Mutating an antibody Fv against a bacterial tetratricopeptide repeat protein

The target, a bacterial tetratricopeptide repeat-containing protein: MDETLTRINEGVQLHHQQGRREAARDLFAQVWEEIGGERGDPLHVCVLAHSMADVQDDVHEELLWDQRALAAADLLTDGRVAQAGVPMSVAALYPSLHLNLGECYRRLGDLDRARECLRQARAGIDALGDDAYGQLIRSGLDRLAQQLG

The starting antibody Fv: VH: DVQLQESGPSLVKPSQTLSLTCSVTGDSISSDDWSWIRKFPGNRLEYMGYVFILFHIHYNPSLKSRISITRDTSKNQYYLDLNSVTTEDTATYYCANNLPAYWGQGTLVTVSA VL: DIVLTQSPATLSVTPGNSVSLSCRASQSVLKYLHWYQQKSHESPRLLIKAATTRLSGIPSRFSGSGSGTDFTLSINSVETEDFGMYFCQQLFSEYPTFGGGTKLEIK

Predicted structure:
């Protein structure tokens, strides 16, 4: 129902269904400008930055967008999330956000920061549900841990 | 109590699009993860894709050029579209949610001329 | 792709006896291995999640064990209602996969 979230979903569909990463990046960039960038609604900024990170070819750009997503989550409230009809707490966003940062730092060779991200994600792991999404994030954290050895 | 029911055609011609609907009762589709899974003749199960909270979508790589999973929260339904079907797509199709812990009854779709 | 190999393909058993069903992963899936039962003309039912955790309502004669690459579903004192297909499934990778199944049949 939220018009901005609907447009972000269109970009996600372009990426995943059609493999059109550049078209998805262009749509996300347009939405980013329209919401006022980092000073936009924290929910829109968080979801958009997370989605934009997924369509980057350069890990440095991916890291930048994931950092923006994390910063936006710090400004987000459970009330705003509920108003948007998203059935999760703000706390439940953090394991995924730290997982993405940790994967970026691992790929960049900064293993100390990657391990810190893993610790941060695991500290918040109880906010995840016992569903497929929660399993996806939990298994992703365990994969990251294995890779960091 | 969550209940899932698949509906759609039981016969589709090759090269057409297979379109199925999952109707959900007892829970909102915006409150959990939803997926499509199919069972081929010979009892092989295959994940087709998941739709997660906040637009996280994971499609089976072998299907990702042909598959679309969408939803309509006002009707509490989600949908499967599989383009350009062949006889190899003949299977029983299930919608499911959670881990998945809840499965629909399944609907047999035959792809035949 | 993580391949799950289930053995045996068919397991014949007299009710009252105990059986073990094997699932082998092509690479470690840690504990992220689930067991499903599907009886004839029914939908799959989740029995065991995370290798060892039995779901509410599942009889205590079902148990799961293993980690990494080798997993076992055990059924103590098989009952006639237990016959059907059993599938393992991994949810460790971003792309989940199922094993080929074991058919548990009478005698």
């Amino acid at each position: 129902m939220d018009e901005t979230l609907t447009r972000i979903n269109e970009g996600v569909q372009l990426h995943h269904q059609q493999g059109r990463r550049e078209a998805a990046r262009d749509l996300f960039a347009q939405v980013w400008e329209e919401i006022g960038g980092e000073r936009g609604d924290p929910l829109h900024v968080c979801v958009l930055a997370h989605s934009m990170a997924d369509v980057q070819d350069d890990v440095h750009e991916e890291l930048l967008w994931d950092q923006r997503a994390l910063a936006a989550a710090d400004l987000l409230t459970d009330g705003r999330v509920a108003q948007a009809g998203v059935p999760m707490s703000v706390a439940a966003l953090y394991p995924s956000l730290h997982l993405n940062l940790g994967e970026c730092y691992r790929r960049l060779g900064d293993l100390d920061r990657a391990r810190e991200c893993l610790r941060q994600a695991r500290a918040g792991i109880d906010a995840l549900g016992d569903d497929a999404y929660g399993q996806l994030i939990r298994s992703g954290l365990d994969r990251l841990a294995q890779q960091l050895g | 109590d969550v209940q899932l029911q698949e509906s759609g055609p039981s016969l589709v011609k090759p090269s057409q699009t297979l379109s199925l609907t999952c109707s959900v009762t007892g829970d909102s589709i915006s409150s959990d993860d939803w997926s499509w899974i199919r069972k081929f003749p010979g009892n092989r199960l295959e994940y087709m894709g998941y739709v997660f909270i906040l637009f996280h979508i994971h499609y089976n790589p072998s299907l990702k050029s042909r598959i679309s999973i969408t939803r309509d929260t006002s009707k509490n339904q989600y949908y499967l579209d599989l383009n350009s079907v062949t006889t190899e797509d003949t299977a029983t199709y299930y919608c499911a949610n959670n881990l998945p812990a809840y499965w629909g009854q399944g609907t047999l779709v035959t792809v035949s001329a | 792709d993580i391949v799950l190999t289930q053995s045996p393909a068919t397991l014949s058993v007299t009710p009252g006896n105990s059986v073990s069903l094997s699932c082998r992963a092509s690479q470690s899936v840690l504990k992220y291995l689930h067991w499903y039962q599907q009886k004839s003309h029914e939908s799959p039912r989740l029995l065991i999640k995370a290798a060892t955790t039995r779901l509410s309502g599942i009889p205590s004669r079902f148990s799961g064990s293993g980690s990494g690459t080798d997993f076992t579903l055990s059924i103590n004192s098989v009952e006639t209602e237990d016959f059907g297909m059993y599938f393992c499934q991994q949810l460790f990778s971003e792309y989940p996969t199922f094993g080929g199944g074991t058919k548990l049949e009478i005698k």

The site was mostly helical. Heavy chain (HC) CDR-H2 lay across target Val12, His16, Val47 and the loop around Val86, while the light chain (LC) met the helix from Gln135 to Gln146. Both chains approached the stretch from Asp130 to Tyr133. Antibody residues are marked HC or LC and numbered sequentially along each chain; unmarked residues are the target's. All structures and outcomes here were computed, and none was tested at the bench.

The first candidate changed HC tyrosine 50 to lysine, phenylalanine 52 to histidine and tyrosine 59 to tryptophan. HC Tyr50 had rested on Ala132, HC Phe52 on Ala132, Tyr133 and Leu136, and HC Tyr59 on His16 and Gln17. Judged against the starting design, the mutations weakened predicted binding. The lysine only grazed Ala132, the histidine kept just Tyr133, and the tryptophan traded Gln17 for Gln13. Polar side chains may have covered the nonpolar patch around Ala132 less well.

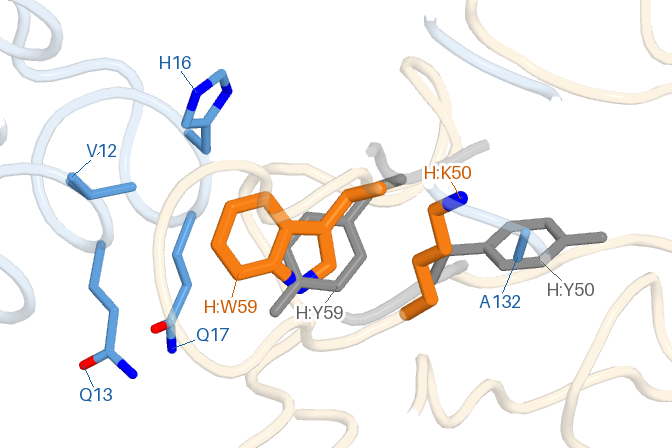
HC tyrosine 59 to tryptophan and tyrosine 50 to lysine near His16, Gln17 and Ala132, with old side chains gray, new ones orange and target residues blue. These views use one predicted model apiece and draw its polar contacts as dashes; the description keeps to bonds found in a majority of the models.

Next came HC isoleucine 57 to methionine and LC tyrosine 32 to asparagine. HC Ile57 had touched Val12 and His16. LC Tyr32 had lain along Gln135, Arg138, Ser139 and Asp142, hydrogen bonding to Asp142 and the Arg138 backbone. This variant was predicted to bind less strongly. The methionine preserved the old contacts and added Gln13, but the asparagine reached only Gln135 and Ser139. Despite its hydrogen bonds to both, it seemed too short to replace the ring.

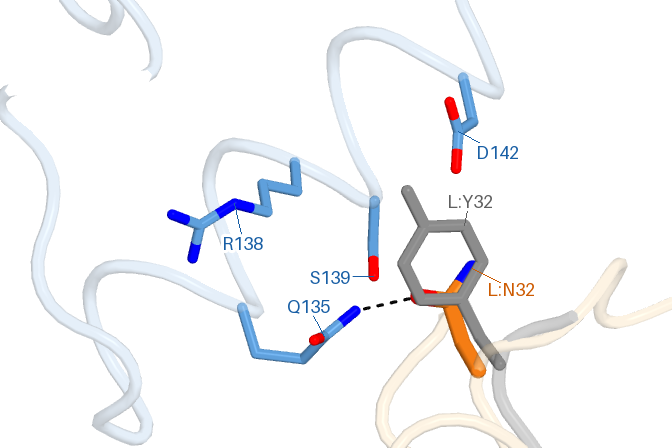
LC tyrosine 32 to asparagine beside Gln135, Arg138, Ser139 and Asp142.

Another candidate combined HC leucine 54 to histidine with LC serine 28 to alanine and leucine 30 to valine. HC Leu54 had sat against Val86 and Met88, and LC Leu30 against Asp142 and Gln146; LC Ser28 had no stable partner. Modelled recognition was far poorer than for the starting design. The complex could not be placed reliably, so any explanation is tentative, but both leucines had supplied packing that a polar ring or shorter branch might lose.

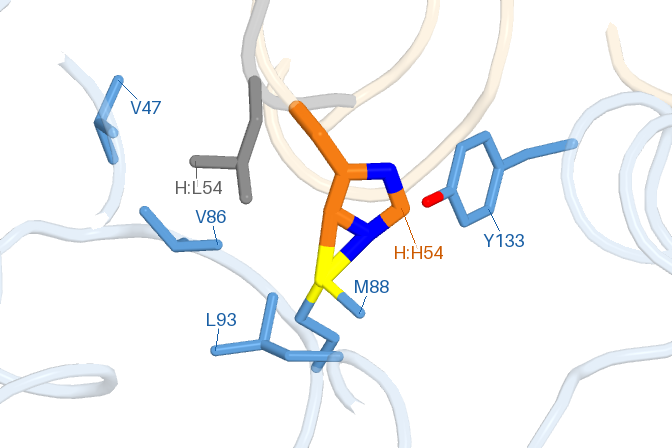
HC leucine 54 to histidine near Val47, Val86, Met88 and Tyr133.

LC tyrosine 32 to leucine was paired with LC serine 93 to valine, changing the ring on the Gln135 helix and a residue that just brushed Arg143. The computed outcome was strongly negative for binding, and no dependable arrangement emerged. Leucine offers neither a flat face nor a hydroxyl for Asp142, a plausible cause, though the valine was not tested alone.

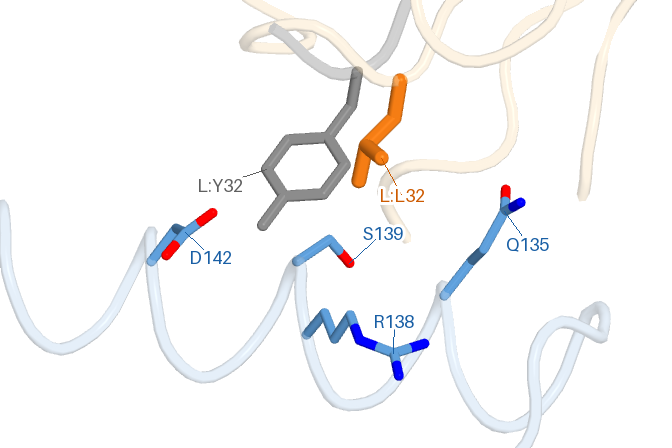
LC tyrosine 32 to leucine against Gln135, Arg138, Ser139 and Asp142.

The next mutations were HC aspartate 32 to arginine and phenylalanine 55 to aspartate. HC Asp32 had sat near the like charge of Asp131, and HC Phe55 against Leu5, Asn9, Val12 and Val47. Judged against the working design, still the original, they conferred essentially no change in predicted binding. The arginine formed a salt bridge with Asp131, while the new aspartate touched only Asn9. A gain may have offset a loss, or neither position mattered much.

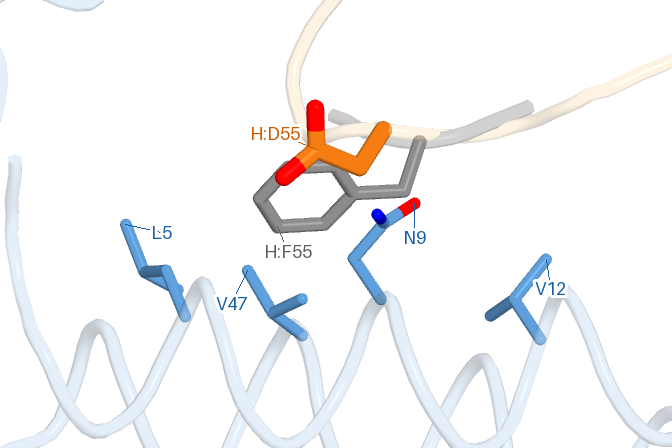
HC phenylalanine 55 to aspartate near Leu5, Asn9, Val12 and Val47.

HC phenylalanine 52 to tyrosine, on the Ala132 patch, came with LC phenylalanine 92 to leucine and serine 93 to glutamine. LC Phe92 had leaned on Arg143, which LC Ser93 grazed, and its backbone had hydrogen bonded to Ser139 and Arg143. The variant was expected to bind about as strongly. The tyrosine kept only Tyr133 and the leucine made slight contact, but the glutamine settled on Arg143, and HC Tyr50 and LC Leu91 picked up Leu136. Neighbours apparently covered for what was lost.

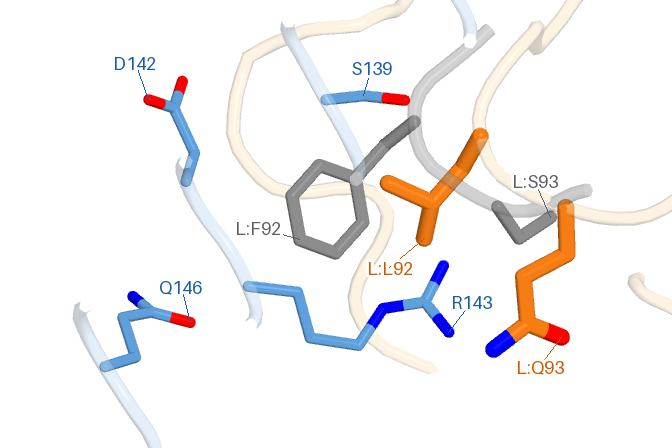
LC phenylalanine 92 to leucine and serine 93 to glutamine near Ser139, Asp142 and Arg143.

LC tyrosine 32 to valine and phenylalanine 92 to methionine then replaced both rings on the helix bearing Ser139, Asp142 and Arg143. Predicted recognition was much poorer than in the working design, with no trustworthy model of the complex. Since leucine had been tolerated at LC 92, losing the tyrosine was the likelier cause.

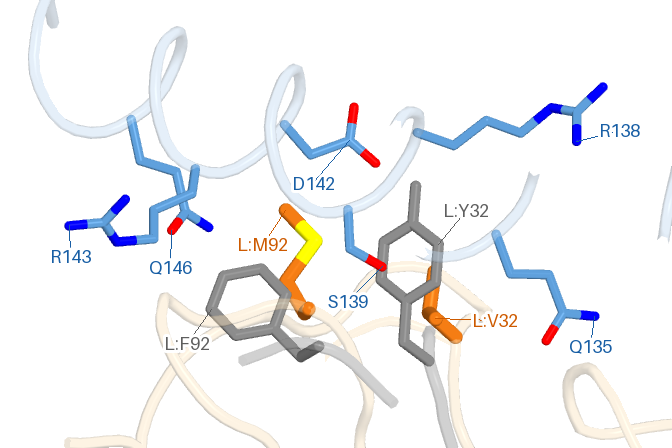
LC tyrosine 32 to valine and phenylalanine 92 to methionine along the helix from Gln135 to Gln146.

The following candidate changed LC phenylalanine 92, on Arg143, to tryptophan, and LC glutamate 94, which skimmed Leu136 and Arg143, to proline. The computed outcome was positive for binding, and this became the working design. The tryptophan retained the backbone hydrogen bonds and spread over Asp142, Arg143 and Gln146, while the proline stayed marginal. The larger ring probably covered more helix, although proline may also have helped by stiffening CDR-L3.

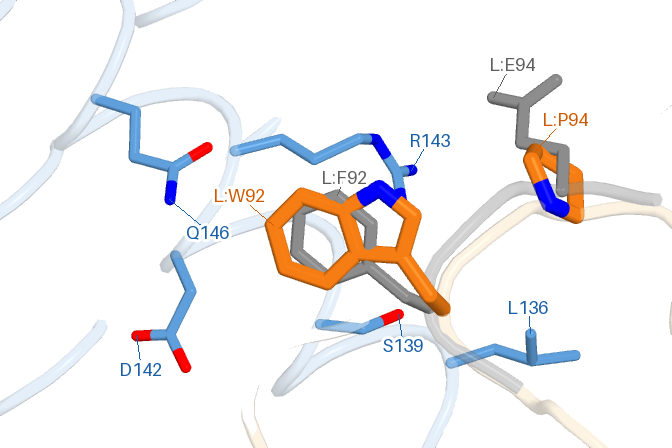
LC phenylalanine 92 to tryptophan and glutamate 94 to proline beside Leu136, Asp142, Arg143 and Gln146.

Onto this went HC serine 30 to threonine, histidine 56 to aspartate and histidine 58 to tyrosine. HC Ser30 had grazed Pro87, HC His56 had hydrogen bonded to His50 and touched Tyr133, and HC His58 had no regular partner. Judged against the working design, the trio improved predicted binding and was carried forward. The aspartate kept the bond to His50 but lay near the like charge of Asp54, and the other two added no contact. HC Leu54 regained Val86, lost in the previous step, yet the contacts did not really explain the gain.

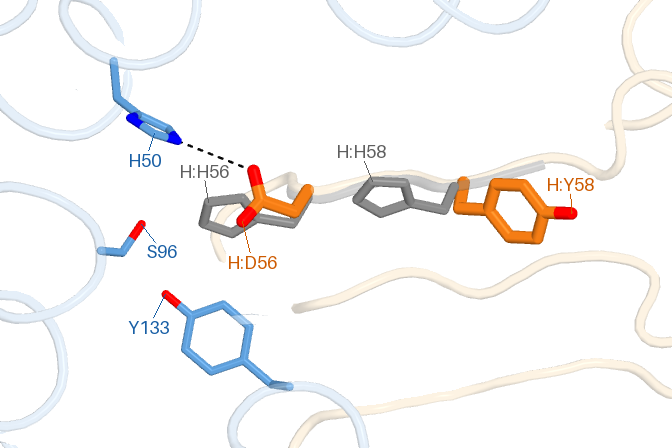
HC histidine 56 to aspartate and histidine 58 to tyrosine near His50, Ser96 and Tyr133.

Three CDR-H2 mutations followed: HC phenylalanine 55 to leucine, isoleucine 57 to threonine and tyrosine 59 to threonine. HC Phe55 had by then been touching Met1, Leu5, Asn9 and Val47, and HC Ile57 Val12 and His16. HC Tyr59 had packed against His16 and Gln17 and hydrogen bonded to Gln13. This variant was predicted to bind less strongly. The leucine still found Met1, Ile8 and Asn9, but HC Thr57 hardly reached the target and HC Thr59 kept only Gln17. Uncovering Val12 and His16 was a likely cost.

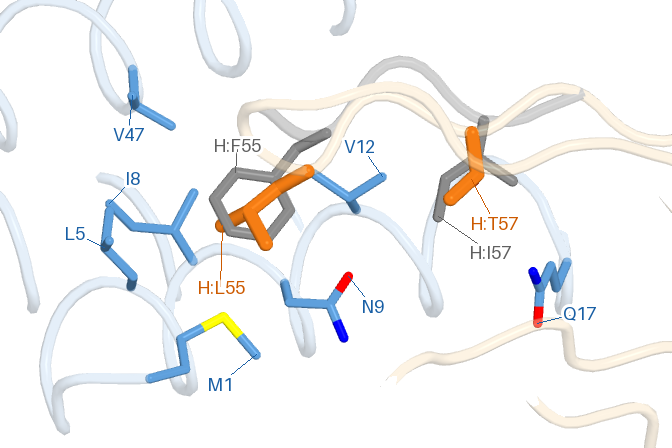
HC phenylalanine 55 to leucine and isoleucine 57 to threonine near Met1, Asn9, Val12 and Val47.

Another candidate took HC tyrosine 59 to serine, HC leucine 99 to isoleucine and LC tyrosine 32 to methionine. HC Leu99 had touched Asp131, and the tyrosines had held the His16 and Gln135 helices, respectively. Modelled recognition was far poorer than in the working design, and the binding geometry was too uncertain to read. Removing a hydrogen-bonding ring from each side of the site may have been too much.

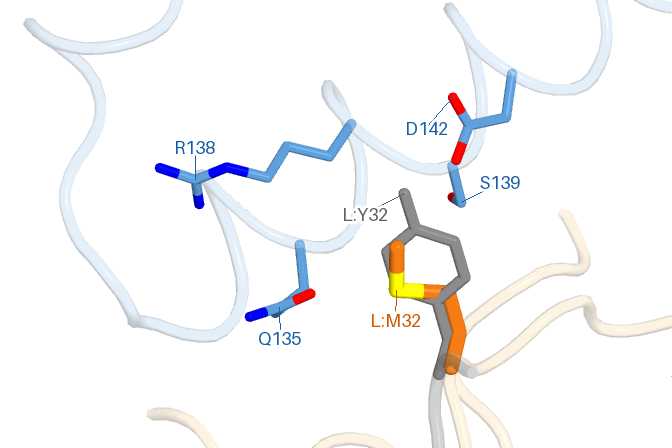
LC tyrosine 32 to methionine beside Gln135, Arg138, Ser139 and Asp142.

HC phenylalanine 52 to threonine was tried with LC serine 93 to aspartate. The ring had spanned Ala132, Tyr133 and Leu136, and the serine had brushed Leu136 and Arg143. The computed outcome was negative for binding. The threonine held only Tyr133, the aspartate stayed peripheral, and HC Ser31 lost its hydrogen bond to Asp131. Threonine was probably too small to fill the space left by the ring.

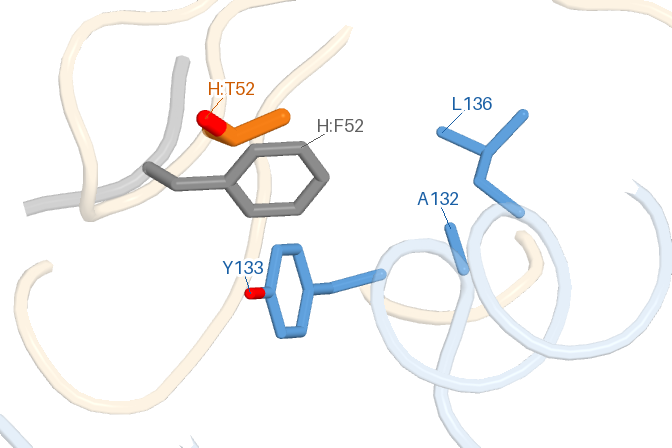
HC phenylalanine 52 to threonine at Ala132, Tyr133 and Leu136.

HC phenylalanine 52 to threonine appeared again, with HC serine 31 to asparagine and aspartate 32 to phenylalanine. HC Ser31 had bonded to Asp131, and HC Asp32 had rested on Pro87. Judged against the working design, these greatly diminished predicted binding. The threonine again reached only Tyr133, the asparagine moved to Pro87, and the new phenylalanine found no steady partner. HC Ile53 and Leu54 also left Val86, suggesting that the CDR-H1 changes compounded the loss of the ring.

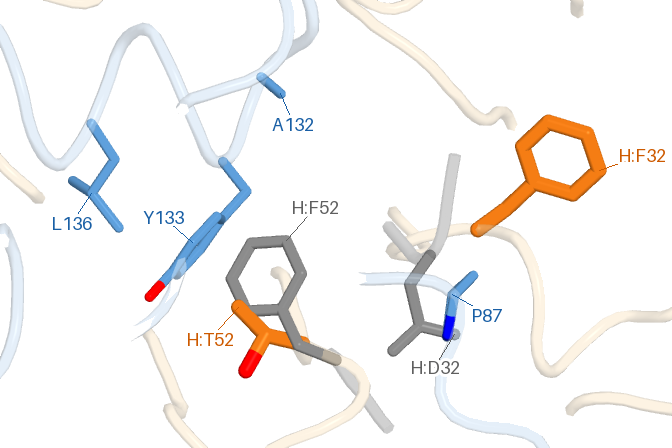
HC phenylalanine 52 to threonine and aspartate 32 to phenylalanine near Pro87, Ala132, Tyr133 and Leu136.

Next were HC leucine 54 to glutamate, phenylalanine 55 to methionine and tyrosine 59 to phenylalanine. HC Leu54 had lain against Val86 and Leu93, HC Phe55 against Val47 and the first helix, and HC Tyr59 against Gln13, His16 and Gln17. The variant was expected to bind much less strongly. The glutamate turned to Asn9, the methionine touched Val47 and His50, and the phenylalanine, lacking a hydroxyl for Gln13, kept only His16. A charge in a greasy recess may have displaced the loop tip.

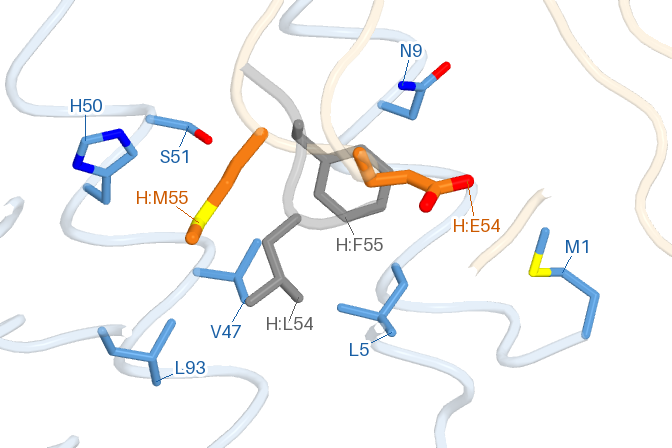
HC phenylalanine 55 to methionine and leucine 54 to glutamate near Asn9, Val47, His50 and Leu93.

A further candidate changed HC aspartate 33 to isoleucine, tyrosine 50 to tryptophan and phenylalanine 55 to histidine. HC Asp33 had bonded to the Ala132 backbone close to the like charge of Asp131, HC Tyr50 had touched Leu136, and HC Phe55 had sat as before. Predicted recognition roughly equalled that of the working design. The isoleucine covered Ala132, Tyr133 and Leu136, the tryptophan kept Leu136, and the histidine stayed on the first helix, bonding to the Leu5 backbone. These looked like even exchanges.

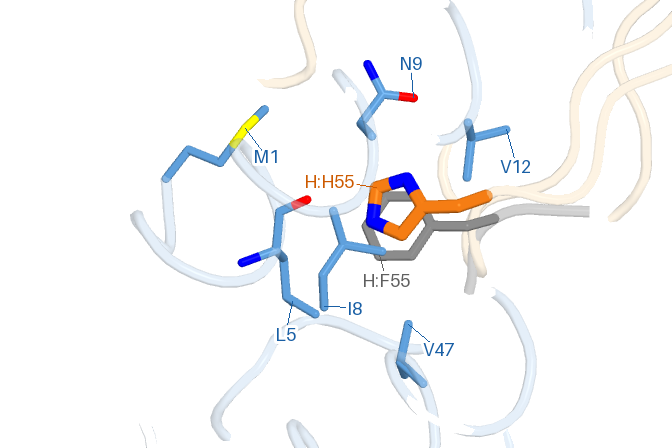
HC phenylalanine 55 to histidine among Leu5, Ile8, Asn9 and Val47.

HC aspartate 32 to asparagine was then joined by HC alanine 101 to arginine and LC serine 93 to aspartate. HC Asp32 had touched Pro87, HC Ala101 nothing consistently, and LC Ser93 had skimmed Leu136 and Arg143. The computed outcome was positive for binding, and all three were kept. The asparagine packed against Tyr133 and made a backbone hydrogen bond to Asp131, while the other two gained no contacts. Removing negative charge near Asp130 and Asp131 may have helped, though no mutation was isolated.

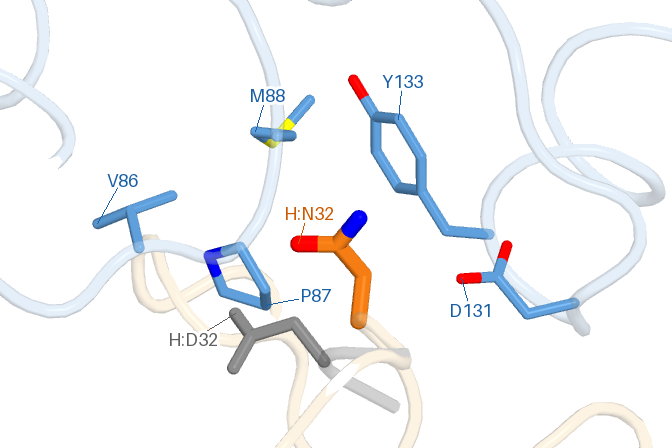
HC aspartate 32 to asparagine near Pro87, Asp131 and Tyr133.

That candidate was the best overall, with a confidently modelled interface and far better predicted binding than the start. It carried HC Thr30, Asn32, Asp56, Tyr58 and Arg101, and LC Trp92, Asp93 and Pro94.

The final sequence: VH: DVQLQESGPSLVKPSQTLSLTCSVTGDSITSNDWSWIRKFPGNRLEYMGYVFILFDIYYNPSLKSRISITRDTSKNQYYLDLNSVTTEDTATYYCANNLPRYWGQGTLVTVSA VL: DIVLTQSPATLSVTPGNSVSLSCRASQSVLKYLHWYQQKSHESPRLLIKAATTRLSGIPSRFSGSGSGTDFTLSINSVETEDFGMYFCQQLWDPYPTFGGGTKLEIK

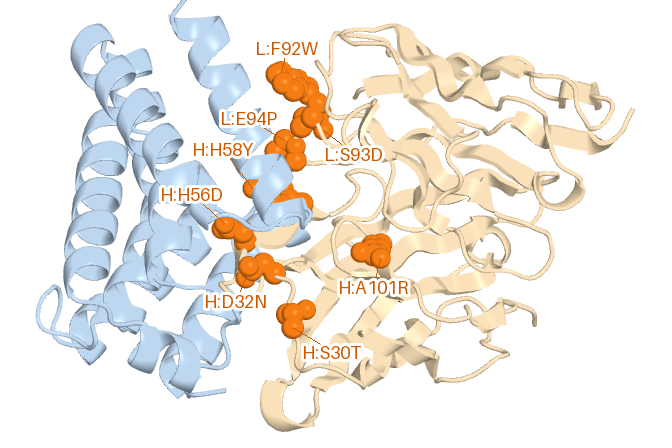
The final complex, with the target pale blue, the antibody pale orange and side chains that differ from the start as orange spheres.

For this target, the predictions favored aromatic rings along the helix from Gln135 to Gln146: tyrosine at LC 32, with its hydroxyl available to Asp142, and tryptophan at LC 92, over Arg143. On the heavy chain they favored phenylalanine or tyrosine at HC 52 and an aromatic at HC 50 for the Ala132–Leu136 patch, leucine at HC 54 against Val86, and isoleucine at HC 57 with tyrosine at HC 59 along Val12 to Gln17. Near the acidic Asp130 and Asp131, the best design used a neutral amide at HC 32 and retained a salt bridge from LC Lys49 to Asp130. HC 55 appeared more forgiving. The changes to avoid were replacing LC Tyr32 or HC Tyr59, shrinking HC 52 and making HC 54 polar. Every candidate that did so was predicted to bind worse, although each carried other mutations as well.